# Designing a nanobody against GrlR

The target is GrlR, a negative regulator of type III secretion, here from Alphaproteobacteria and possibly a single domain of the protein.

Target sequence: MKSGLYRVHFQTPLGSGSGVVFASNGRLWGGDAGMYYVGTYSEEGNNLTADISIDRHTSNAGVTSVFGADQVTIKINGQVDGDNVKASGTSPQAPGITFSAVMSFISE

Starting nanobody: QVQLQESGGGLVQAGGSLRLSCVASGRITDSIVMVWFRQAPGKERKFVAAIYREKTYYAESVKGRFTISRDNAKNTVHLQMNSLKPEDTAVYYCHSRNRETREGYWGKGTQVTVSS

Here is the predicted structure of the unmutated complex.
């Protein structure tokens, strides 16, 4: 996947949202109105795997993660298709909930 | 702001049943997801079940034993818990969230204790 800034749209049964992610050299950083994301990713061909930690950055935002917890980890599997990534994942903090996301390249 | 009040917790023997209720101070609209979480002593809060409109979702550990439902006329969500196990011992929290904005509110919790 190209290094740079991505728009991300994501959802679980508990909610949906949008944010931004900067991905480069096997590391990513991002956030939305209430949560920030940090993690690592690996690629093999067009297959993407990632481990992402999510935590609250603003205590008075009223926003919670789409897993309903303030601190979560997500294991991600995805497919890279040009400037786009389609991903799904799970979290041990919310077993039985499936996360899905699409990412679109914005800028280097 | 939405206020949530849980009730129905208590002590029950393994194999028994309990029914939890959560009454919301505001209308449970079609954009609202009602969720049950639980927190065992010394553990992090974990997802149990959710209801969004007519769709229901369950943690793997409770599928087939727990049933979430809602009564929109009474702004109430229920969690029917059958075949209870000691591992189900926890404080159960009602959580109300807007699916699009992700704004959410928590109840104070109700204790469920399952004796072996």

The site includes the target's strand and turn from Gln11 to Ser16, its loop from Gly62 to Gly68, and another loop from Gln93 to Ile97. Numbering runs sequentially along each chain and follows no antibody scheme.

All structures and binding effects described here are computed predictions, not measurements. Each mutant of the nanobody is made from, and compared with, the best design so far, called the reference.

## CDR3 and the CDR2 edge

What do Glu100Val and Thr101Trp do in CDR3, where the original residues only graze target Ser16 and Val63, respectively?

Prediction: Computed binding goes down. Val100 stays marginal and Trp101 finds no steady partner, so the added hydrophobic surface seems to go unused.

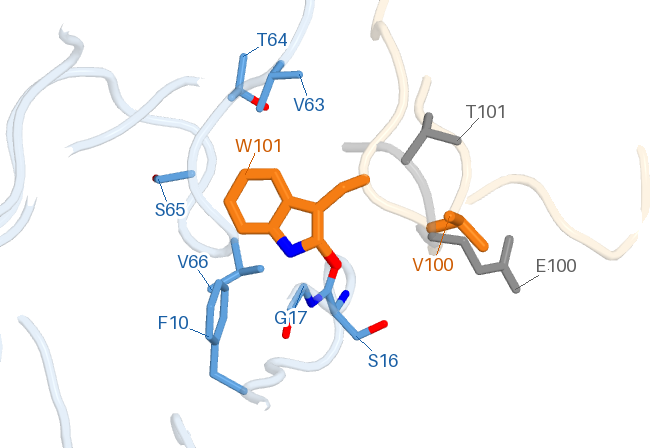
Glu100Val and Thr101Trp near target Ser16 and Val63, with old side chains gray, new ones orange and target residues blue. Here and below, any dashes link polar atoms that lie close in one sampled model; the text goes by what most predictions agree on, which may be fewer bonds.

What about Tyr57Ile with Arg102Met? In CDR2, Tyr57 rests on target Pro13. In CDR3, Arg102 lies against target Phe10, Val63 and Val66, forms a salt bridge with Asp32 and hydrogen-bonds to Thr64.

Prediction: The mutant is predicted to bind worse, with no reliable placement on the target. Its contacts are therefore unknown, and either mutation could be responsible.

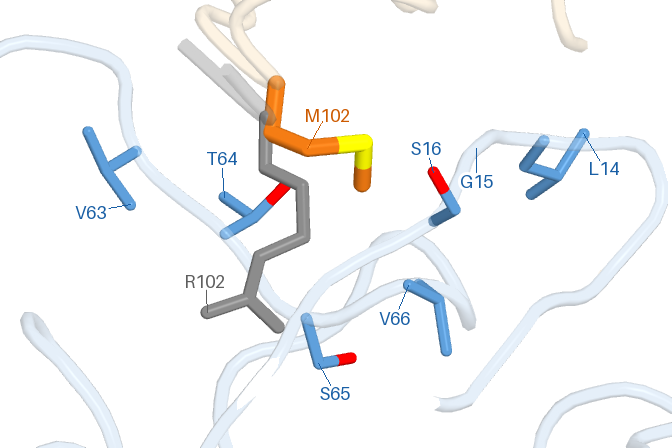
Arg102Met near target Val63, Thr64 and Val66.

How do Arg97Gln and Arg99Lys fare in CDR3? Arg97 leans on target Leu14 and hydrogen-bonds to Thr64 and the backbones of Leu14 and Ser65. Arg99 covers target Gly15 and bonds to the backbones of Thr12 and Ser16.

Prediction: The pair is expected to reduce affinity. Lys99 keeps those bonds and adds one to target Pro13, but leaves Gly15. Gln97 retains only its bonds to the target backbone, and both it and binder Val35 stop packing against target Leu14. Poorer coverage of that leucine may be the cost.

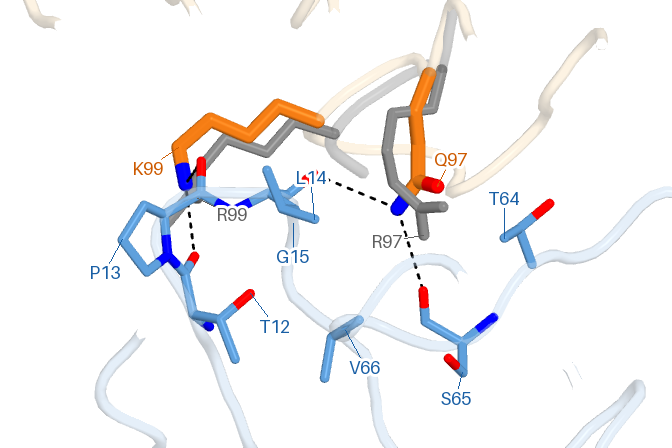
Arg97Gln and Arg99Lys near target Thr12, Leu14 and Thr64.

What happens with Arg102Lys and Glu103Thr, which replace the arginine paired with target Asp32 and a CDR3 glutamate that skims target Gly62?

Prediction: Computed binding goes up, and this mutant becomes the reference. Thr103 settles against target Gly62, while Lys102 keeps only a backbone bond with Thr64. Binder Arg99 also loses its bonds to target Thr12 and Ser16. The contacts do not explain the gain, but the salt bridge appears dispensable.

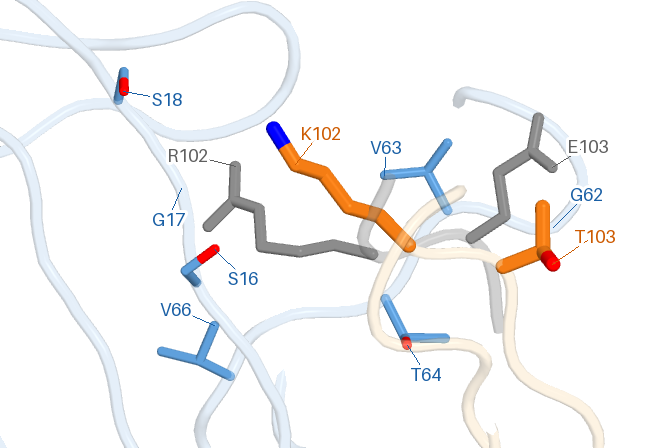
Arg102Lys and Glu103Thr near target Gly62, Thr64 and Val66.

## The base of CDR3

What follows from His95Thr and Arg97Leu? His95 brushes target Thr64, while Arg97 now lies against target Leu14 and Val66 and bonds to the backbones of Leu14, Thr64 and Ser65.

Prediction: The pair is predicted to be severely damaging, and the modelled complex is uncertain. Leucine cannot donate arginine's side-chain hydrogen bonds, a plausible cause, although His95Thr may contribute.

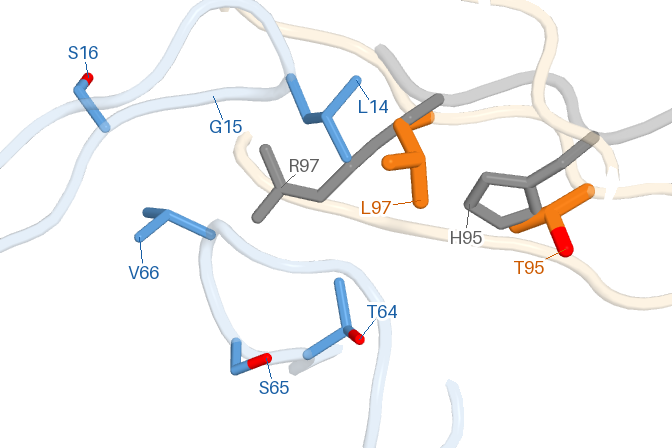
His95Thr and Arg97Leu near target Leu14, Thr64 and Ser65.

What of Tyr58Leu, Arg97His and Gly104Met? Tyr58 in CDR2 grazes target Gly96, Arg97 bridges the target's Leu14 turn and Thr64 loop, and Gly104 in CDR3 shares a backbone bond with target Gly62.

Prediction: This mutant is predicted to bind far worse, without a dependable binding arrangement. Histidine may be too short to bridge the site, and methionine may crowd the glycine's position.

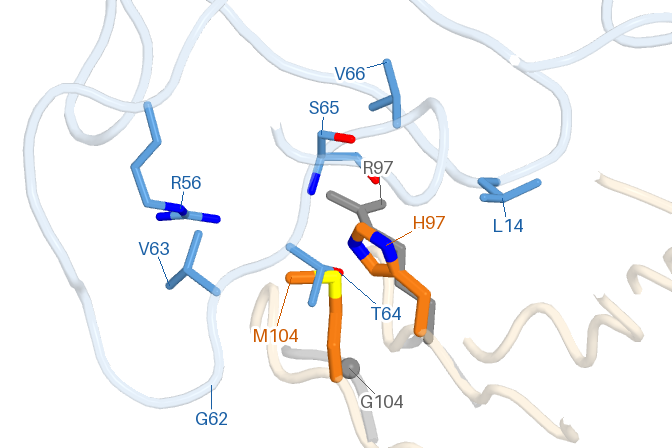
Arg97His and Gly104Met, laid onto the reference's pose, near target Leu14, Gly62 and Thr64.

## CDR1, CDR2 and the target's Pro13–Leu14 turn

How does CDR2 respond to Tyr52Met, Tyr57His and Tyr58Arg? Tyr52 has no steady partner, Tyr57 meets target Pro13, and Tyr58 skims target Gly96.

Prediction: Computed binding falls sharply. The new residues make essentially the same contacts as the old, leaving the loss unexplained.

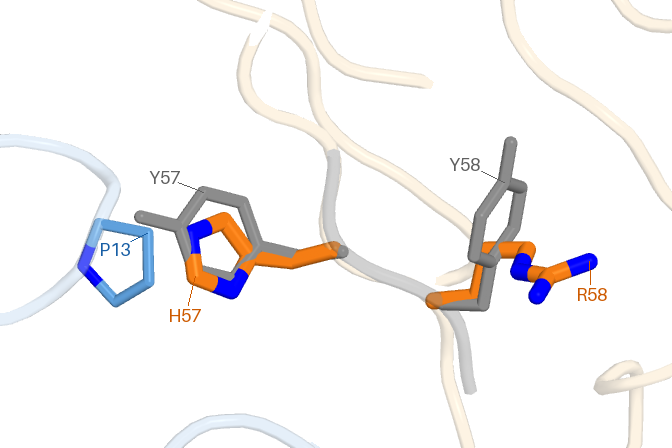
Tyr57His and Tyr58Arg with target Pro13.

What do Val33Leu, Val35Phe and Thr103Val bring? Both CDR1 valines press against target Leu14, and Thr103 sits against target Gly62.

Prediction: A large drop in affinity is expected, and the nanobody cannot be placed with confidence. Larger side chains may leave too little room for target Leu14, though Thr103Val could also matter.

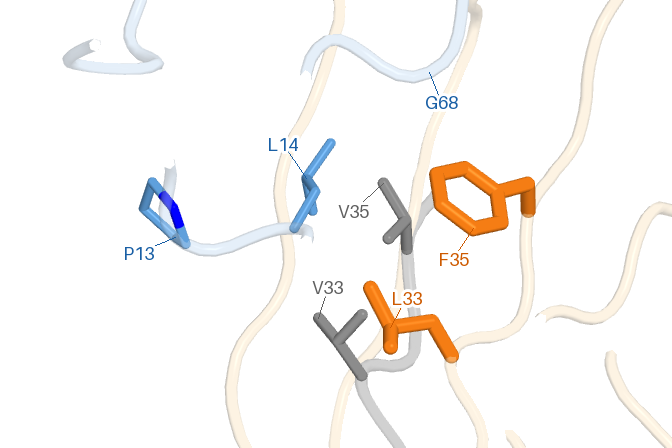
Val33Leu and Val35Phe near target Pro13, Leu14 and Gly68.

How do Thr29Asp, Tyr52Arg and Arg99Tyr fare? Thr29 in CDR1 and Tyr52 make no steady contact, while Arg99 now lies over target Leu14 and Gly15.

Prediction: The combination is predicted to be advantageous and becomes the reference. Asp29 and Arg52 have no steady partners either, but Tyr99 spreads across target Pro13 through Ser16 and restores bonds to the Thr12 and Ser16 backbones. Binder Lys102 gains contacts with target Ser16 and Val66, while binder Thr103 loosens from target Gly62. A flat ring plausibly suits the exposed backbone at target Gly15, though its effect is not isolated.

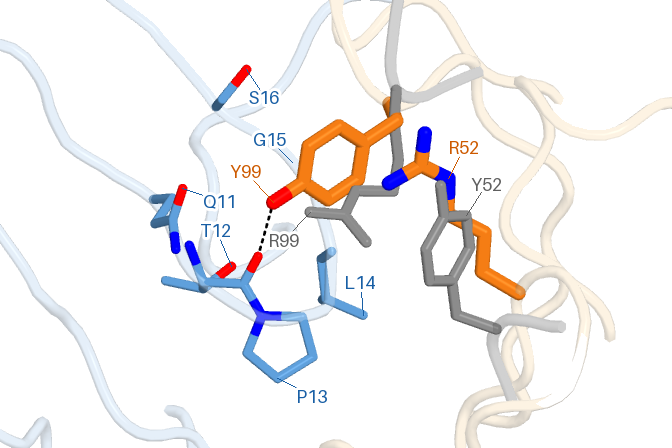
Arg99Tyr and Tyr52Arg, with target Thr12 through Ser16.

## CDR2 together with CDR3

What results from Tyr58His, Arg97Lys and Gly104Leu? Tyr58 brushes target Gly96, Arg97 bonds to target Leu14, Thr64 and Ser65, and Gly104 pairs with target Gly62.

Prediction: Computed binding goes down steeply, with no trustworthy pose. Lysine keeps the charge but lacks arginine's broad, flat array of hydrogen-bond donors. That may matter, as may the bulk of Leu104.

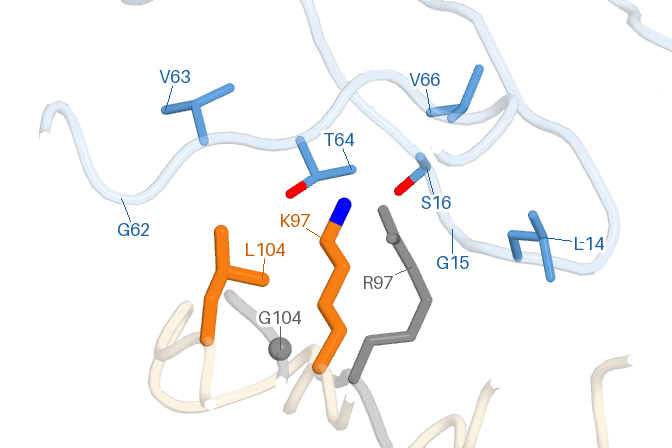
Arg97Lys and Gly104Leu near target Leu14, Gly62 and Thr64.

What about Tyr57Arg and Tyr99Phe, where Tyr57 touches target Pro13 and Tyr99 covers Pro13 through Ser16 while bonding to the Thr12 backbone?

Prediction: The mutant is predicted to bind much worse, and its position is uncertain. Phenylalanine lacks the hydroxyl that probably makes the bond to target Thr12, but the new charge at binder position 57 could equally be at fault.

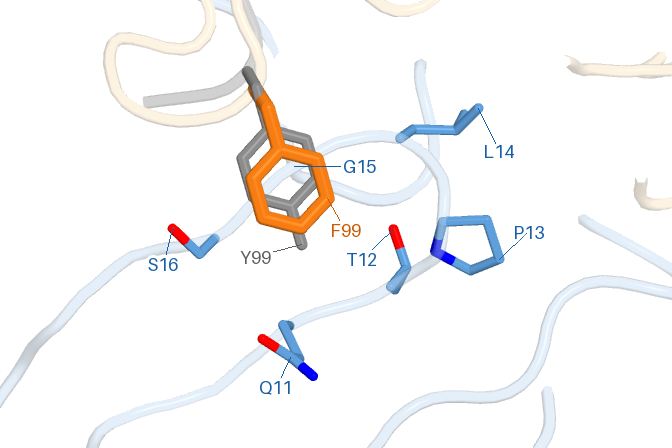
Tyr99Phe near target Thr12 through Ser16.

What do Tyr57Phe and Gly104Ala do to the residues that meet target Pro13 and Gly62, respectively?

Prediction: They are expected to reduce affinity greatly. Both contacts persist, but binder framework residue Phe47 loses a contact it has been making with target Leu14. Position 104 may need a backbone shape that glycine adopts most easily, though the contacts do not establish this.

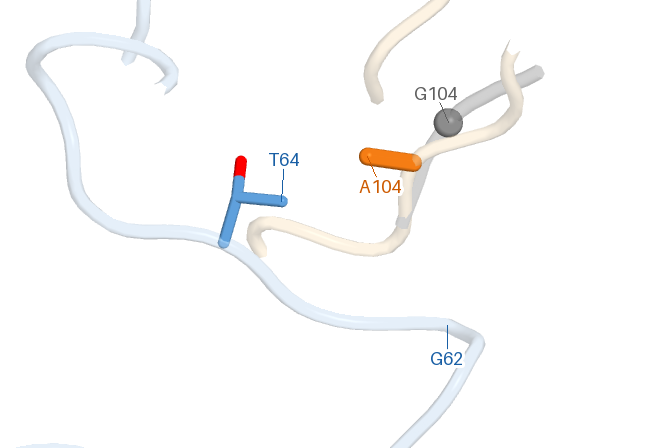
Gly104Ala near target Gly62 and Thr64.

How do Tyr57Trp and Glu100His fare, with Tyr57 against target Pro13 and Glu100 now hydrogen-bonded to target Ser16?

Prediction: The pair is predicted to be tolerated, with binding about the same, and the reference stays. Trp57 still meets target Pro13, while His100 only grazes Ser16. Neither ring size nor that hydrogen bond seems decisive, unless their effects cancel.

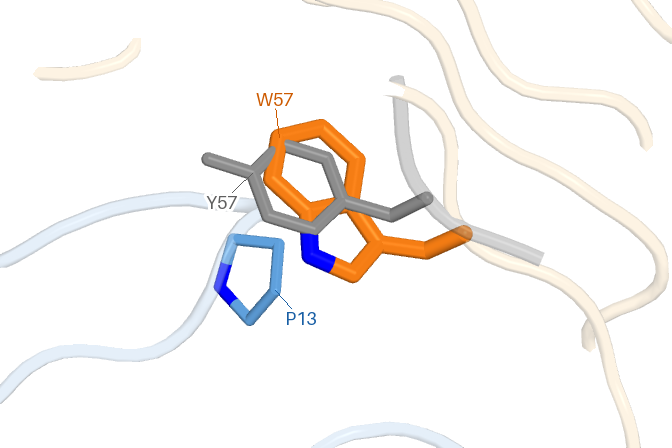
Tyr57Trp beside target Pro13.

What happens with Tyr57Ala and Lys102Leu? Tyr57 rests on target Pro13, while Lys102 touches target Val66 and bonds to the backbones of Ser16 and Thr64.

Prediction: The pair is expected to enhance affinity, giving a new reference. Ala57 still reaches target Pro13, so that contact needs no ring. Leu102 gives up the hydrogen bonds and nestles against target Gly15 and Val66. Its branched, nonpolar shape may fit this patch, although either mutation could drive the gain.

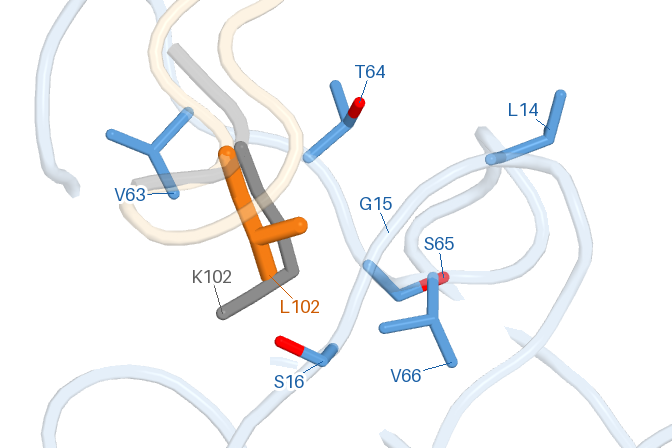
Lys102Leu near target Gly15, Thr64 and Val66.

## CDR3 between the target's strand and loop

What follows from Tyr99Ser and Glu100Asp? Tyr99 covers target Leu14 through Ser16 and bonds to the Thr12 and Ser16 backbones, while Glu100 now just brushes Ser16.

Prediction: These mutations are predicted to be highly damaging. Ser99 keeps only the backbone bond with target Ser16, and Asp100 remains peripheral. Serine probably lacks both the surface to cover the turn and the reach to bond to target Thr12.

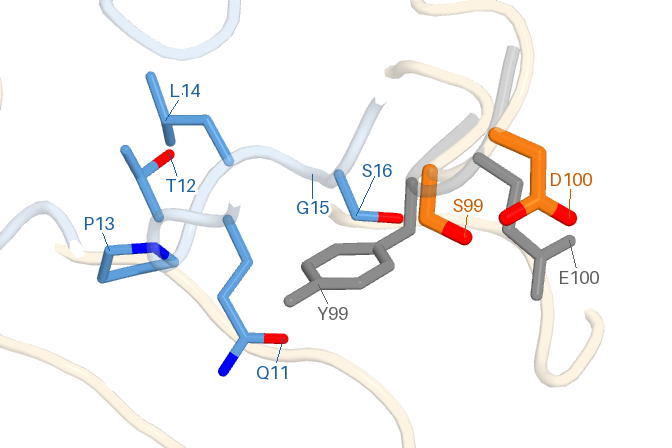
Tyr99Ser and Glu100Asp near target Thr12 through Ser16.

What of Leu102Met and Thr103Leu, where Leu102 lies against target Gly15 and Val66, and Thr103 skims Gly62 and Val63?

Prediction: Computed binding goes down. Met102 trades target Gly15 for Ser65 while keeping Val66, and Leu103 presses more closely against Gly62 and Val63. Contact with the loop may not compensate for leaving Gly15.

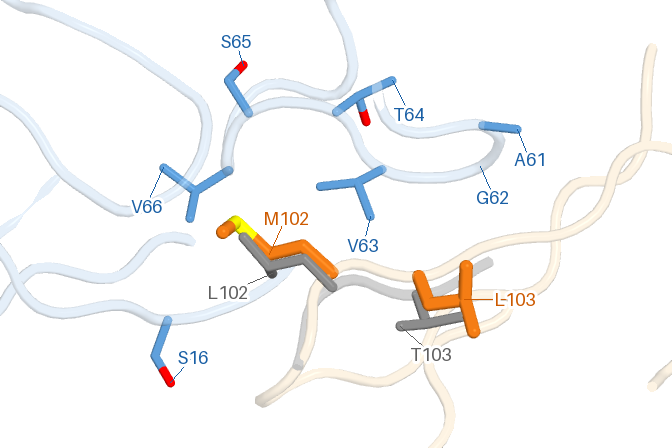
Leu102Met and Thr103Leu near target Gly62 through Val66.

How do Thr103Gln and Gly104Asp fare, given that Thr103 grazes target Gly62 and Val63, and Gly104 bonds to the Gly62 backbone?

Prediction: The mutant is predicted to bind far worse, with no convincing placement. Giving position 104 a side chain is again a likely cause, though Gln103 may share the blame.

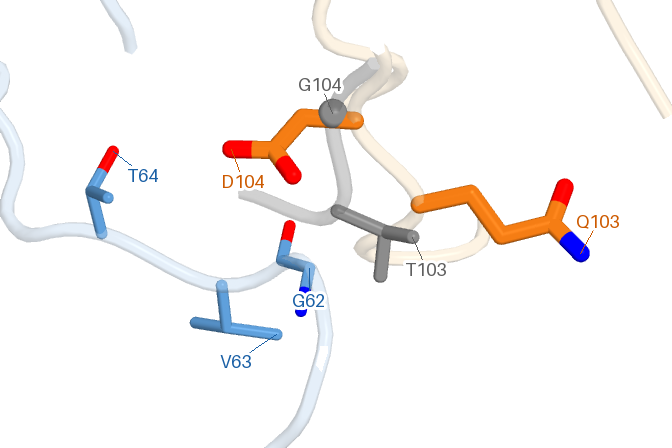
Thr103Gln and Gly104Asp, laid onto the reference's pose, near target Gly62, Val63 and Thr64.

## The whole interface

The best design is the Tyr57Ala and Lys102Leu mutant, which also carries Thr29Asp, Tyr52Arg, Arg99Tyr and Glu103Thr. It is predicted to bind far better than the starting nanobody, with a confidently modelled interface.

Final sequence: QVQLQESGGGLVQAGGSLRLSCVASGRIDDSIVMVWFRQAPGKERKFVAAIRREKTAYAESVKGRFTISRDNAKNTVHLQMNSLKPEDTAVYYCHSRNYETLTGYWGKGTQVTVSS

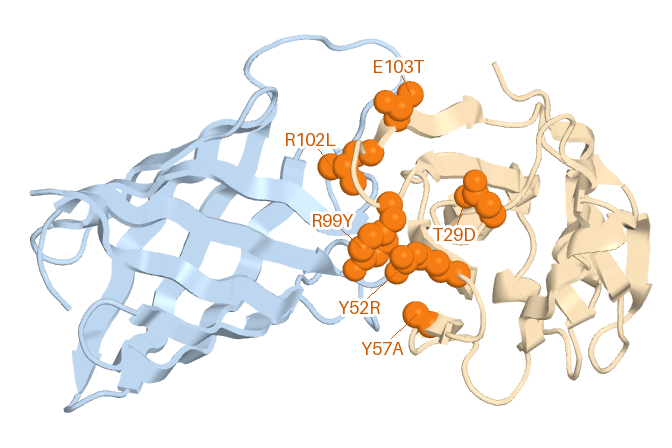
The final complex, with the target pale blue, the binder pale orange and side chains that differ from the start as orange spheres.

The predictions favor a binder that surrounds target Leu14 with nonpolar side chains: small valines at 33 and 35, plus Phe47, which also meets target Ile97. Binder Phe37 rests against target Gly68, and alanine at 57 suffices to touch target Pro13.

In CDR3, they favor Arg97 to link the backbones of target Leu14, Thr64 and Ser65, and Tyr99 to cover Leu14 through Ser16 while bonding to Thr12 and Ser16. Leucine at 102 suits target Gly15 and Val66, and glycine at 104 pairs with target Gly62.

Because mutations always come in groups, the cautions are inferences. Every mutant that replaces binder Arg97, Tyr99 or Gly104 is predicted to bind worse, as are those with methionine at 102 or enlarged CDR1 valines. The predictions favor avoiding those changes and preserving close nonpolar packing alongside hydrogen bonds to the target's backbone.